User: The target is a BlaI/MecI/CopY family transcriptional regulator from Eubacteriales.

Target sequence: MLKKTITPIEKKVMMSIWCTDHPMALAELVQTVNNRYGTDWKPQTISTYLAKLVVKKYLRFERAGRVFLYYPEVTQEEFTIHELKDFFEYYDTFNGEDFLNALQESGKLTPEDLAEIKQFLDSSEK

Starting binder: MSELIEELMRAIEALADEIEEAEENGESEERIFELTLTYAFLSVIYAYLLKGGDEEKARRMLNRFFQ

Modelled complex:
């Protein structure tokens, strides 16, 4: 099932969750997000984004005593691959072949590098 | 999570913000294209590493791209 698009702020919340090695309740999530991005977002603000991410099927929660623990339903790998595909579709002129041509024309990579990237992109089209 | 994967994730996030800002500010098409190419390249390297790709190859490609 296709995942719904998330906003930049929702992405920051997801990144904080993916980079933490355990499920978190709201209080810890607020601290983690604020520490990671240097923000001072309030618990109610983060709670709102968590609810949106649950509705969008990026997160689920489980009750643990008096708090809810949040778990990712979309892995970081799945999200990154999906974003890359959307990026190629969104920019229309940046399909995989156009991307490789742009890299080649930049002169920044060797022919061997370009072949490696092409091989990876070809294997990912499934 | 490896240190390189963390660095790439943060760089990709920063580039996404920079592209959005550049578009809002009406920066040149050439500048936006340069940012977009960099974003796509880092995203491909990032995905490559997440799928178990060779970190040393990734570092060499990154070093050459930003030389």
């Amino acid at each position: 099932m296709l995942k719904k698009t998330i906003t930049p702020i929702e992405k920051k919340v997801m990144m904080s969750i993916w980079c933490t090695d355990h499920p978190m309740a709201l209080a810890e999530l607020v601290q983690t997000v604020n520490n990671r991005y240097g923000t001072d977002w309030k618990p109610q603000t983060i709670s709102t984004y968590l609810a949106k991410l649950v509705v969008k099927k990026y997160l689920r929660f489980e009750r643990a005593g008096r708090v809810f623990l949040y778990y990712p339903e979309v892995t970081q790998e799945e999200f990154t691959i999906h974003e890359l595909k959307d990026f190629f579709e969104y920019y229309d002129t940046f399909n995989g072949e156009d991307f490789l041509n742009a890299l080649q024309e930049s002169g920044k990579l060797t022919p061997e590098d370009l072949a490696e990237i092409k091989q990876f992109l070809d294997s990912s089209e499934k | 999570m490896s240190e390189l994967i963390e660095e790439l994730m943060r760089a990709i996030e920063a580039l996404a913000d920079e592209i959005e800002e550049a578009e809002e500010n009406g920066e040149s098409e050439e500048r936006i294209f340069e940012l977009t190419l960099t974003y796509a390249f880092l995203s491909v390297i990032y995905a490559y590493l997440l799928k178990g790709g060779d970190e040393e190859k990734a570092r060499r490609m990154l070093n050459r791209f930003f030389q």

All structures and effects on binding here are computed, not measured.

What is the verdict on the binder edits Met9Thr and Lys51Arg: a help, a hindrance or neither?

Model: Neither, as predicted, so the starting binder stays. In helix 1, the shorter Thr9 keeps target Met15 but loses Cys19. In helix 2, Arg51 still lies against target Phe120, adding a salt bridge to Glu77 and a hydrogen bond to Ser124. Gain and loss may cancel.

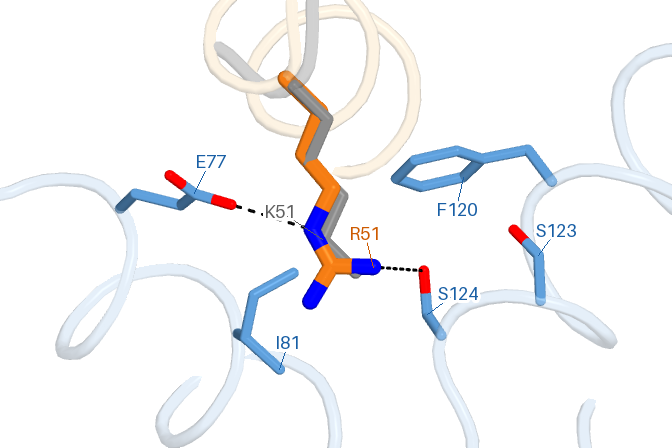
Lys51Arg near target Glu77, Phe120 and Ser124, with the old side chain gray, the new one orange and target residues blue. Each close-up shows one of several predicted models, with close polar atoms joined by dashes; the discussion ignores those that don't recur across predictions.

User: Should a variant with Leu37Tyr and Tyr48Ser bind worse than the starting binder?

Model: No, it should bind about the same, and neither edit is kept. In helix 2, Tyr37 holds target Phe94, Ala102 and Leu103 but loses Phe99. Ser48 still touches target Phe120 without the hydrogen bond to Glu116, suggesting that bond is dispensable.

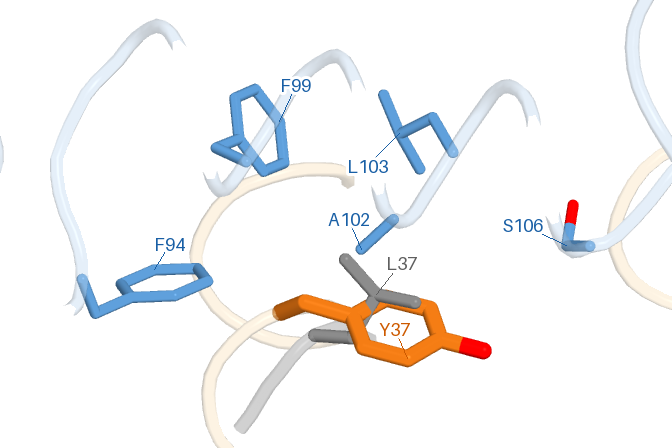
Leu37Tyr among target Phe94, Phe99, Ala102 and Leu103.

User: Imagine changing only Arg10Ile and Arg64Val. How would affinity compare?

Model: Predicted affinity is lower, so both are dropped. Ile10 removes a positive charge near target Arg36 but makes no lasting contact. In helix 3, Val64 touches target Leu109, giving up Thr110 and the salt bridge to Asp113. That loss may be the cost, even though binder Arg60 takes over the bridge.

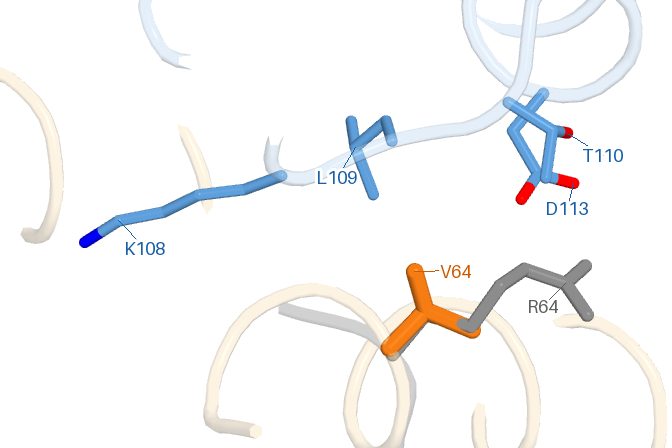
Arg64Val beside target Leu109, Thr110 and Asp113.

User: Do Met9Leu and Phe65Tyr improve binding?

Model: No, predicted binding stays about the same, and the starting binder remains. Leu9 keeps target Met15 but not Cys19. The more polar Tyr65, in helix 3, keeps target Lys108 and Leu109 but leaves Leu103. Both lost contacts appear minor.

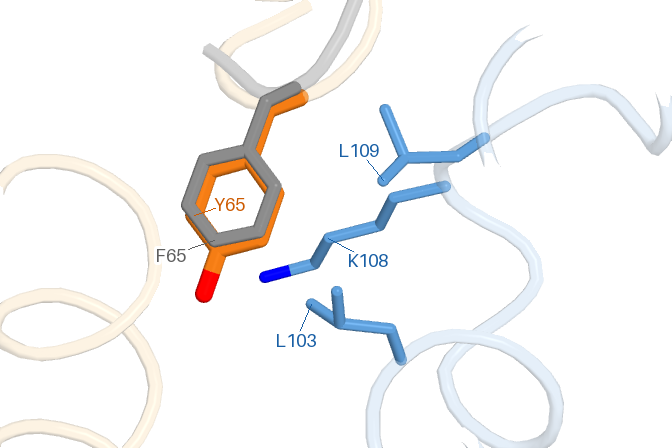
Phe65Tyr near target Leu103, Lys108 and Leu109.

User: If we make Glu6Asp and Glu23Leu, do we lose affinity?

Model: No, modelled affinity holds, though neither edit is adopted. In helix 1, Glu6 only grazes target Cys19 and Arg36, and Glu23 only grazes target Tyr91. Their replacements make no stable contact, so there seems little to lose.

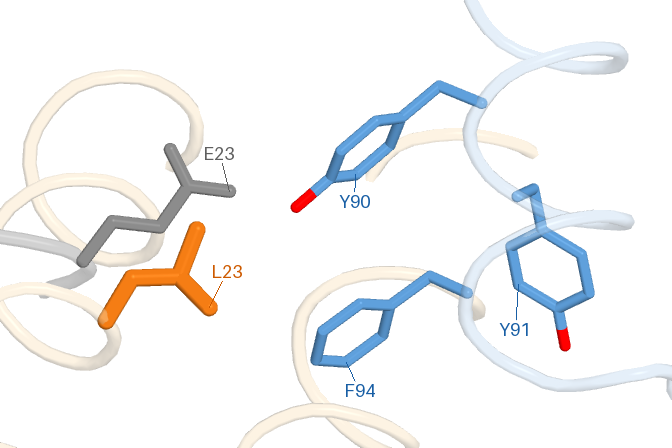
Glu23Leu near target Tyr90, Tyr91 and Phe94.

User: Are Thr36Met and Tyr48Leu a help, a hindrance or neither?

Model: A predicted help, making this the best design so far. In helix 2, Met36 keeps target Phe87 and Phe94 and also reaches Tyr91. A long, flexible nonpolar chain plausibly fits these rings better than threonine. Leu48 retains target Phe120 without the hydrogen bond to Glu116. Neither edit can be credited alone.

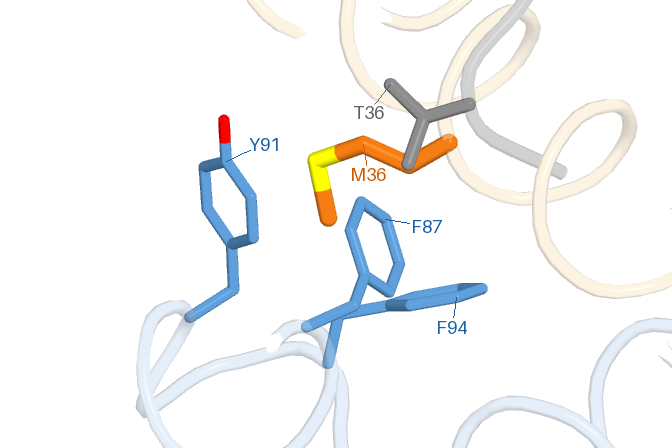
Thr36Met against target Phe87, Tyr91 and Phe94.

User: Would adding Arg10Trp and Lys51Arg weaken the best design so far?

Model: No, it should bind better, and both carry forward. Arg10 has no stable partner here, whereas Trp10 lays its broad ring against target Arg36 and Tyr37. Arg51 adds a salt bridge to target Glu77 while keeping Phe120. Its earlier pairing brought no gain, which points toward tryptophan without isolating it.

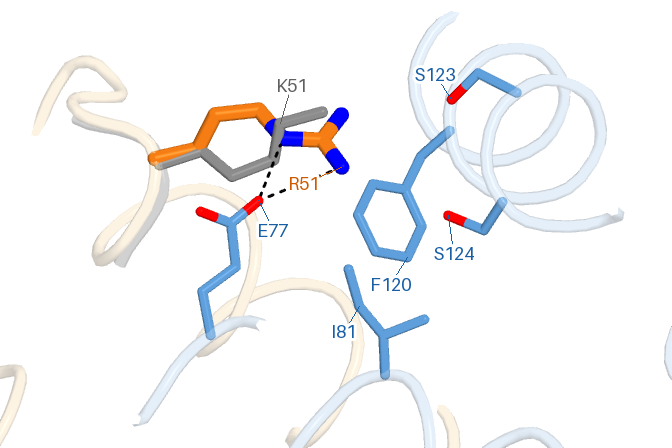
Lys51Arg near target Glu77 and Phe120.

User: Picture that design with Ile19Leu and Phe33Tyr. How does it compare?

Model: Predicted affinity is comparable, so neither is kept. Leu19 in helix 1 adds target Tyr91 to its Phe87 contact, while Tyr33 in helix 2 keeps target Phe94 but loses Ala102. Both still meet aromatic rings, perhaps explaining the tolerance.

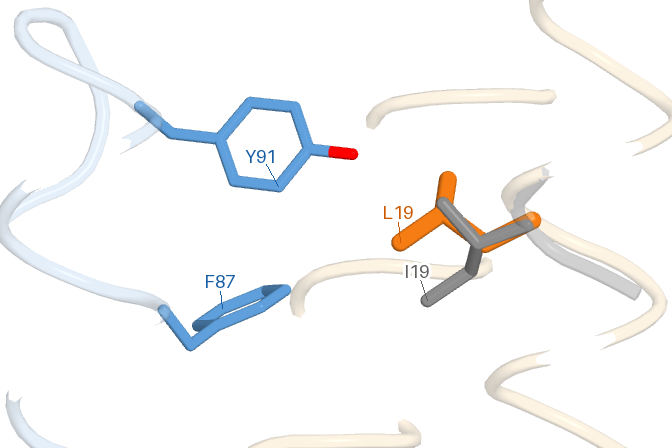
Ile19Leu beside target Phe87 and Tyr91.

User: Do Met1Pro, Glu24Ala, Tyr46Leu and Leu49Val make it bind better?

Model: Yes, predicted binding goes up, and all four join the best design so far. At the N-terminus, Pro1 touches target Cys19 as methionine does. Leu46 in helix 2 keeps target Thr80 but loses tyrosine's hydrogen bond to Gln76. Positions 24 and 49 have no lasting target contact before or after. The contacts do not explain this gain.

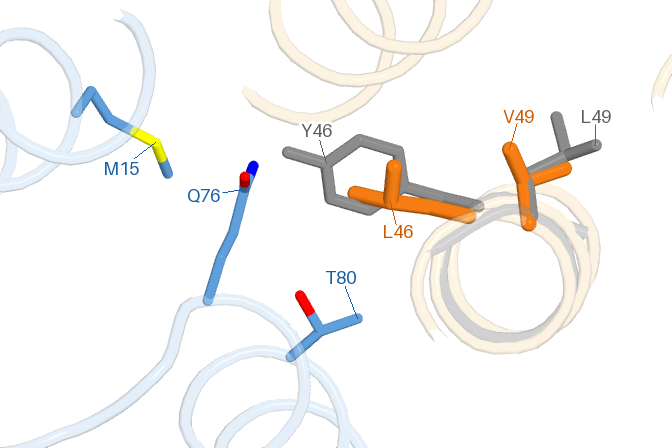
Tyr46Leu and Leu49Val near target Met15, Gln76 and Thr80.

User: Do we lose affinity with Leu50His and Met61Ile?

Model: Yes, predicted affinity falls, and both are discarded. His50 in helix 2 keeps leucine's contacts with target Gln76 and Glu77 and adds a hydrogen bond to Gln76. Ile61 in helix 3 still touches target Asp113. The contacts leave the drop unexplained, though both replacements favor helices less than the originals.

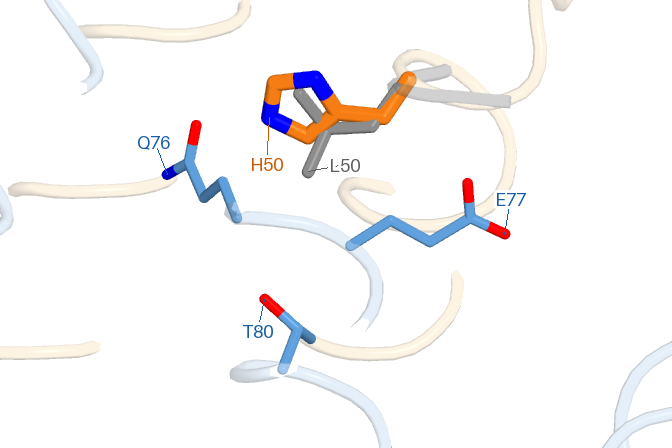
Leu50His beside target Gln76, Glu77 and Thr80.

User: What is your verdict on Glu6Arg, Glu23Asn, Ala40Asn and Arg64Glu?

Model: A large predicted hindrance, so none is kept. Arg6 loses the salt bridge Glu6 now makes with target Arg36, and Asn23 loses Glu23's hydrogen bond to target Tyr91. Ala40 in helix 2 nestles against target Phe88 and Phe99, whereas Asn40 puts a polar amide among Leu84, Phe87 and Phe99. Glu64 turns attraction to target Asp113 into repulsion. Any of these could contribute.

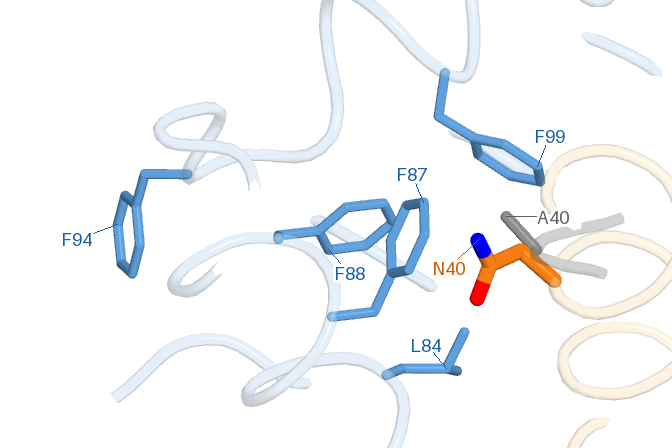
Ala40Asn among target Leu84, Phe87, Phe88 and Phe99.

User: Should a Leu37Ala and Phe41Ala variant bind worse than the best design so far?

Model: Yes, it should bind far worse, and it is set aside. Ala37 only brushes target Phe94, Phe99, Ala102 and Leu103, which leucine packs against. One helical turn along, Ala41 keeps target Phe99 and Leu103 but cannot reach Leu109 or Ile117. Shrinking both probably hollows out the hydrophobic center of the interface.

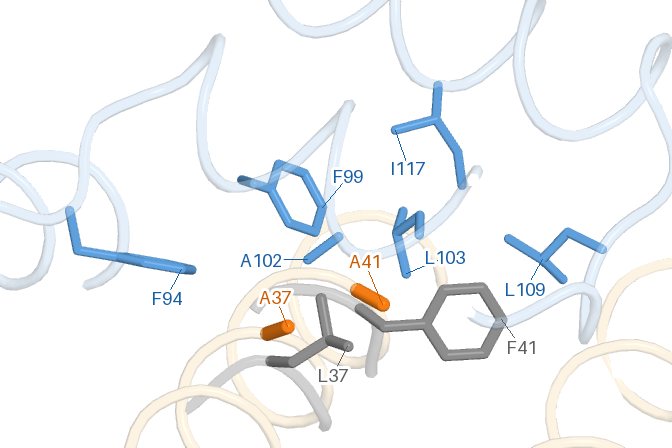
Leu37Ala and Phe41Ala facing target Phe94, Phe99, Leu103, Leu109 and Ile117.

User: Imagine Ser43Ile and Val44Phe instead. How would affinity compare?

Model: It is predicted to be lower, so both are dropped. In helix 2, Ile43 adds target Thr80 and Glu83 to serine's contact with Leu84. Phe44 keeps target Ile117 and Phe120 but loses Phe99. Binder Phe41 also loses target Ile117, and binder Leu48 loses target Phe120, suggesting the extra bulk unseats the helix.

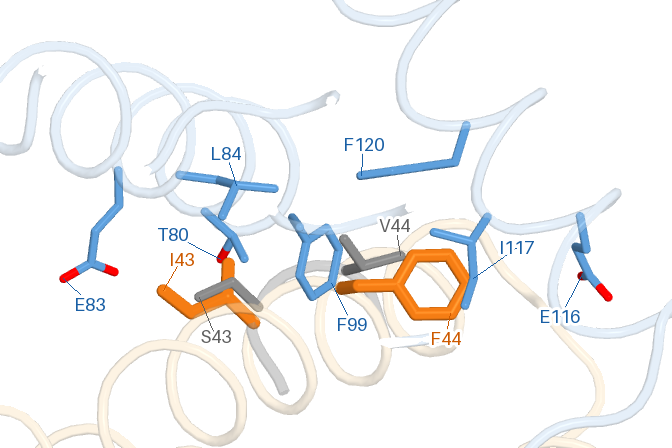
Ser43Ile and Val44Phe near target Thr80, Leu84, Phe99, Ile117 and Phe120.

User: Do Glu23Lys and Phe33Met strengthen binding?

Model: No, predicted binding is about level, so neither is adopted. Lys23 still touches target Tyr91, whose hydrogen bond passes from binder Glu23 to binder Glu20, possibly compensating. Met33 keeps target Phe94 and loses Ala102, so a ring seems optional there.

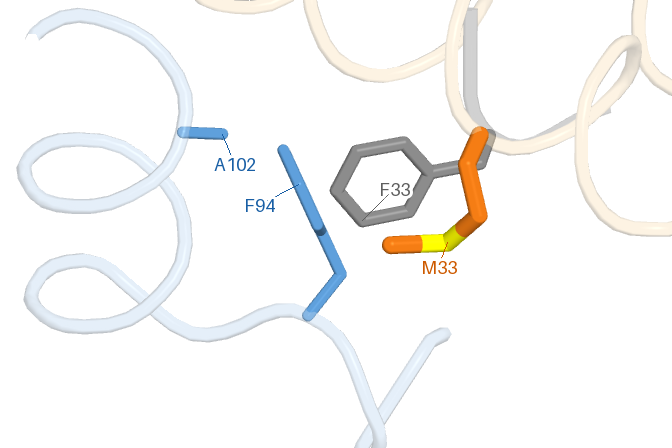
Phe33Met beside target Phe94 and Ala102.

User: If we make Met9Thr and Gln67Asn, does affinity suffer?

Model: No, we gain predicted affinity, and this becomes the best design so far. Met9 here touches target Met15, Cys19 and Gln76. Thr9 keeps Met15, loses Cys19 and hydrogen-bonds to Gln76. The C-terminal position 67 has no stable contact either way. The new bond may help, since it is absent from the earlier Thr9 variant that shows no gain. Leu46 may leave target Gln76 free for it.

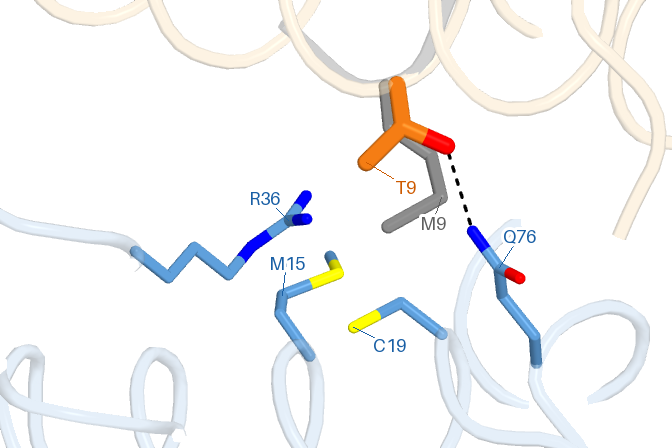
Met9Thr near target Met15, Cys19 and Gln76.

User: Do Ile19Val and Phe33His help, hinder or neither?

Model: Neither, by prediction, and they are not kept. Val19 swaps target Phe87 for Tyr91, and binder Glu23 loses its hydrogen bond to that tyrosine. His33 keeps target Phe94 but not Ala102. This patch seems to accept several arrangements.

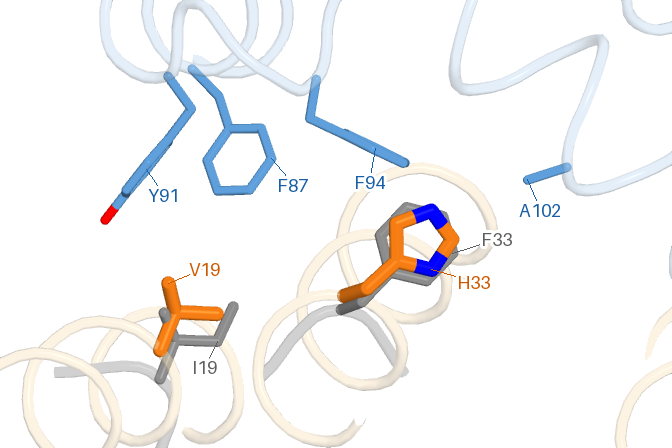
Ile19Val and Phe33His near target Phe87, Tyr91, Phe94 and Ala102.

User: Should Leu46Tyr with Ala47Gln bind worse than the best design so far?

Model: Yes, far worse in the prediction, so both are rejected. Tyr46 regains its hydrogen bond to target Gln76. Ala47 touches only target Phe120, while Gln47 also meets Ile81 and hydrogen-bonds to Thr80 and the Glu77 backbone. Binder Thr9 loses target Met15. The added contacts do not explain the drop, though glutamine may crowd a space suited to alanine.

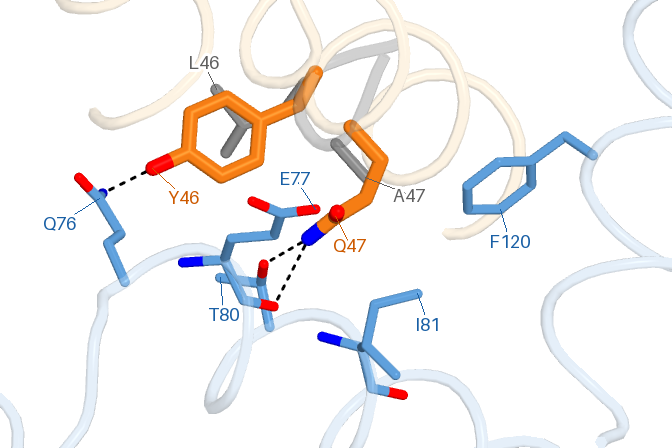
Leu46Tyr and Ala47Gln among target Gln76, Glu77, Thr80, Ile81 and Phe120.

User: Suppose the only edits are Phe33His and Leu37Val. How does affinity compare?

Model: Predicted affinity is roughly unchanged, so neither is kept. His33 again holds target Phe94 without Ala102. Val37 loses target Leu103 but retains Phe94, Phe99 and Ala102, apparently enough nonpolar packing with binder Phe41 in place.

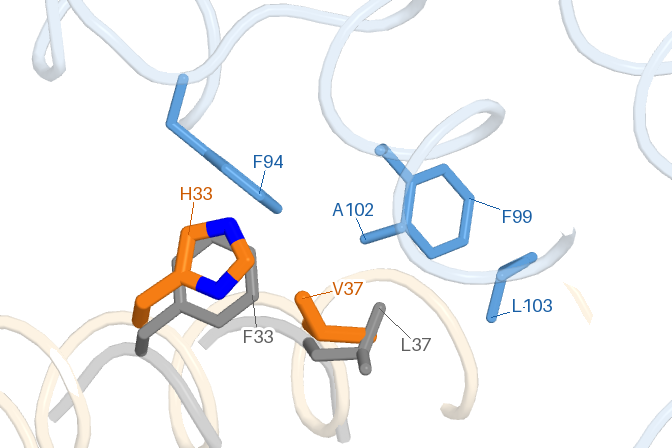
Phe33His and Leu37Val beside target Phe94, Phe99, Ala102 and Leu103.

User: Which design is best overall, and what does this target want?

Model: The best carries Met1Pro, Met9Thr, Arg10Trp, Glu24Ala, Thr36Met, Tyr46Leu, Tyr48Leu, Leu49Val, Lys51Arg and Gln67Asn. It is predicted to bind far better than the start, with a confidently modelled interface.

Final binder: PSELIEELTWAIEALADEIEEAEANGESEERIFELMLTYAFLSVILALVLRGGDEEKARRMLNRFFN

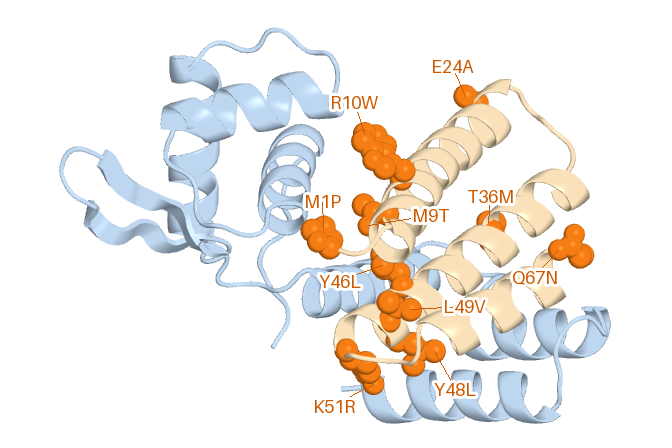
The final complex, with the target pale blue, the binder pale orange and side chains that differ from the start as orange spheres.

The predictions favor a hydrophobic face on binder helix 2, with Met36, Leu37, Phe41, Val44 and Leu48 covering the target surface that includes Phe87, Phe94, Phe99, Leu103, Ile117 and Phe120. They favor small residues at binder positions 40, 43 and 47, while 19 and 33 tolerate variety, and 37 accepts valine or tyrosine.

Around that face, the favored binder has Trp10 against target Arg36 and Tyr37, Thr9 bonding to target Gln76, and leucines at 46 and 50. Charges are complementary: binder Glu6 meets target Arg36, binder Arg51 meets target Glu77, and binder Arg64 meets target Asp113.

Since edits come in groups, individual roles are inferred. The predictions argue against shrinking binder positions 37 and 41 together, enlarging 43 and 44 together, putting polar amides at 40 or 47, and removing the positive charge at 64. Extra hydrogen bonds alone do not reliably raise predicted affinity.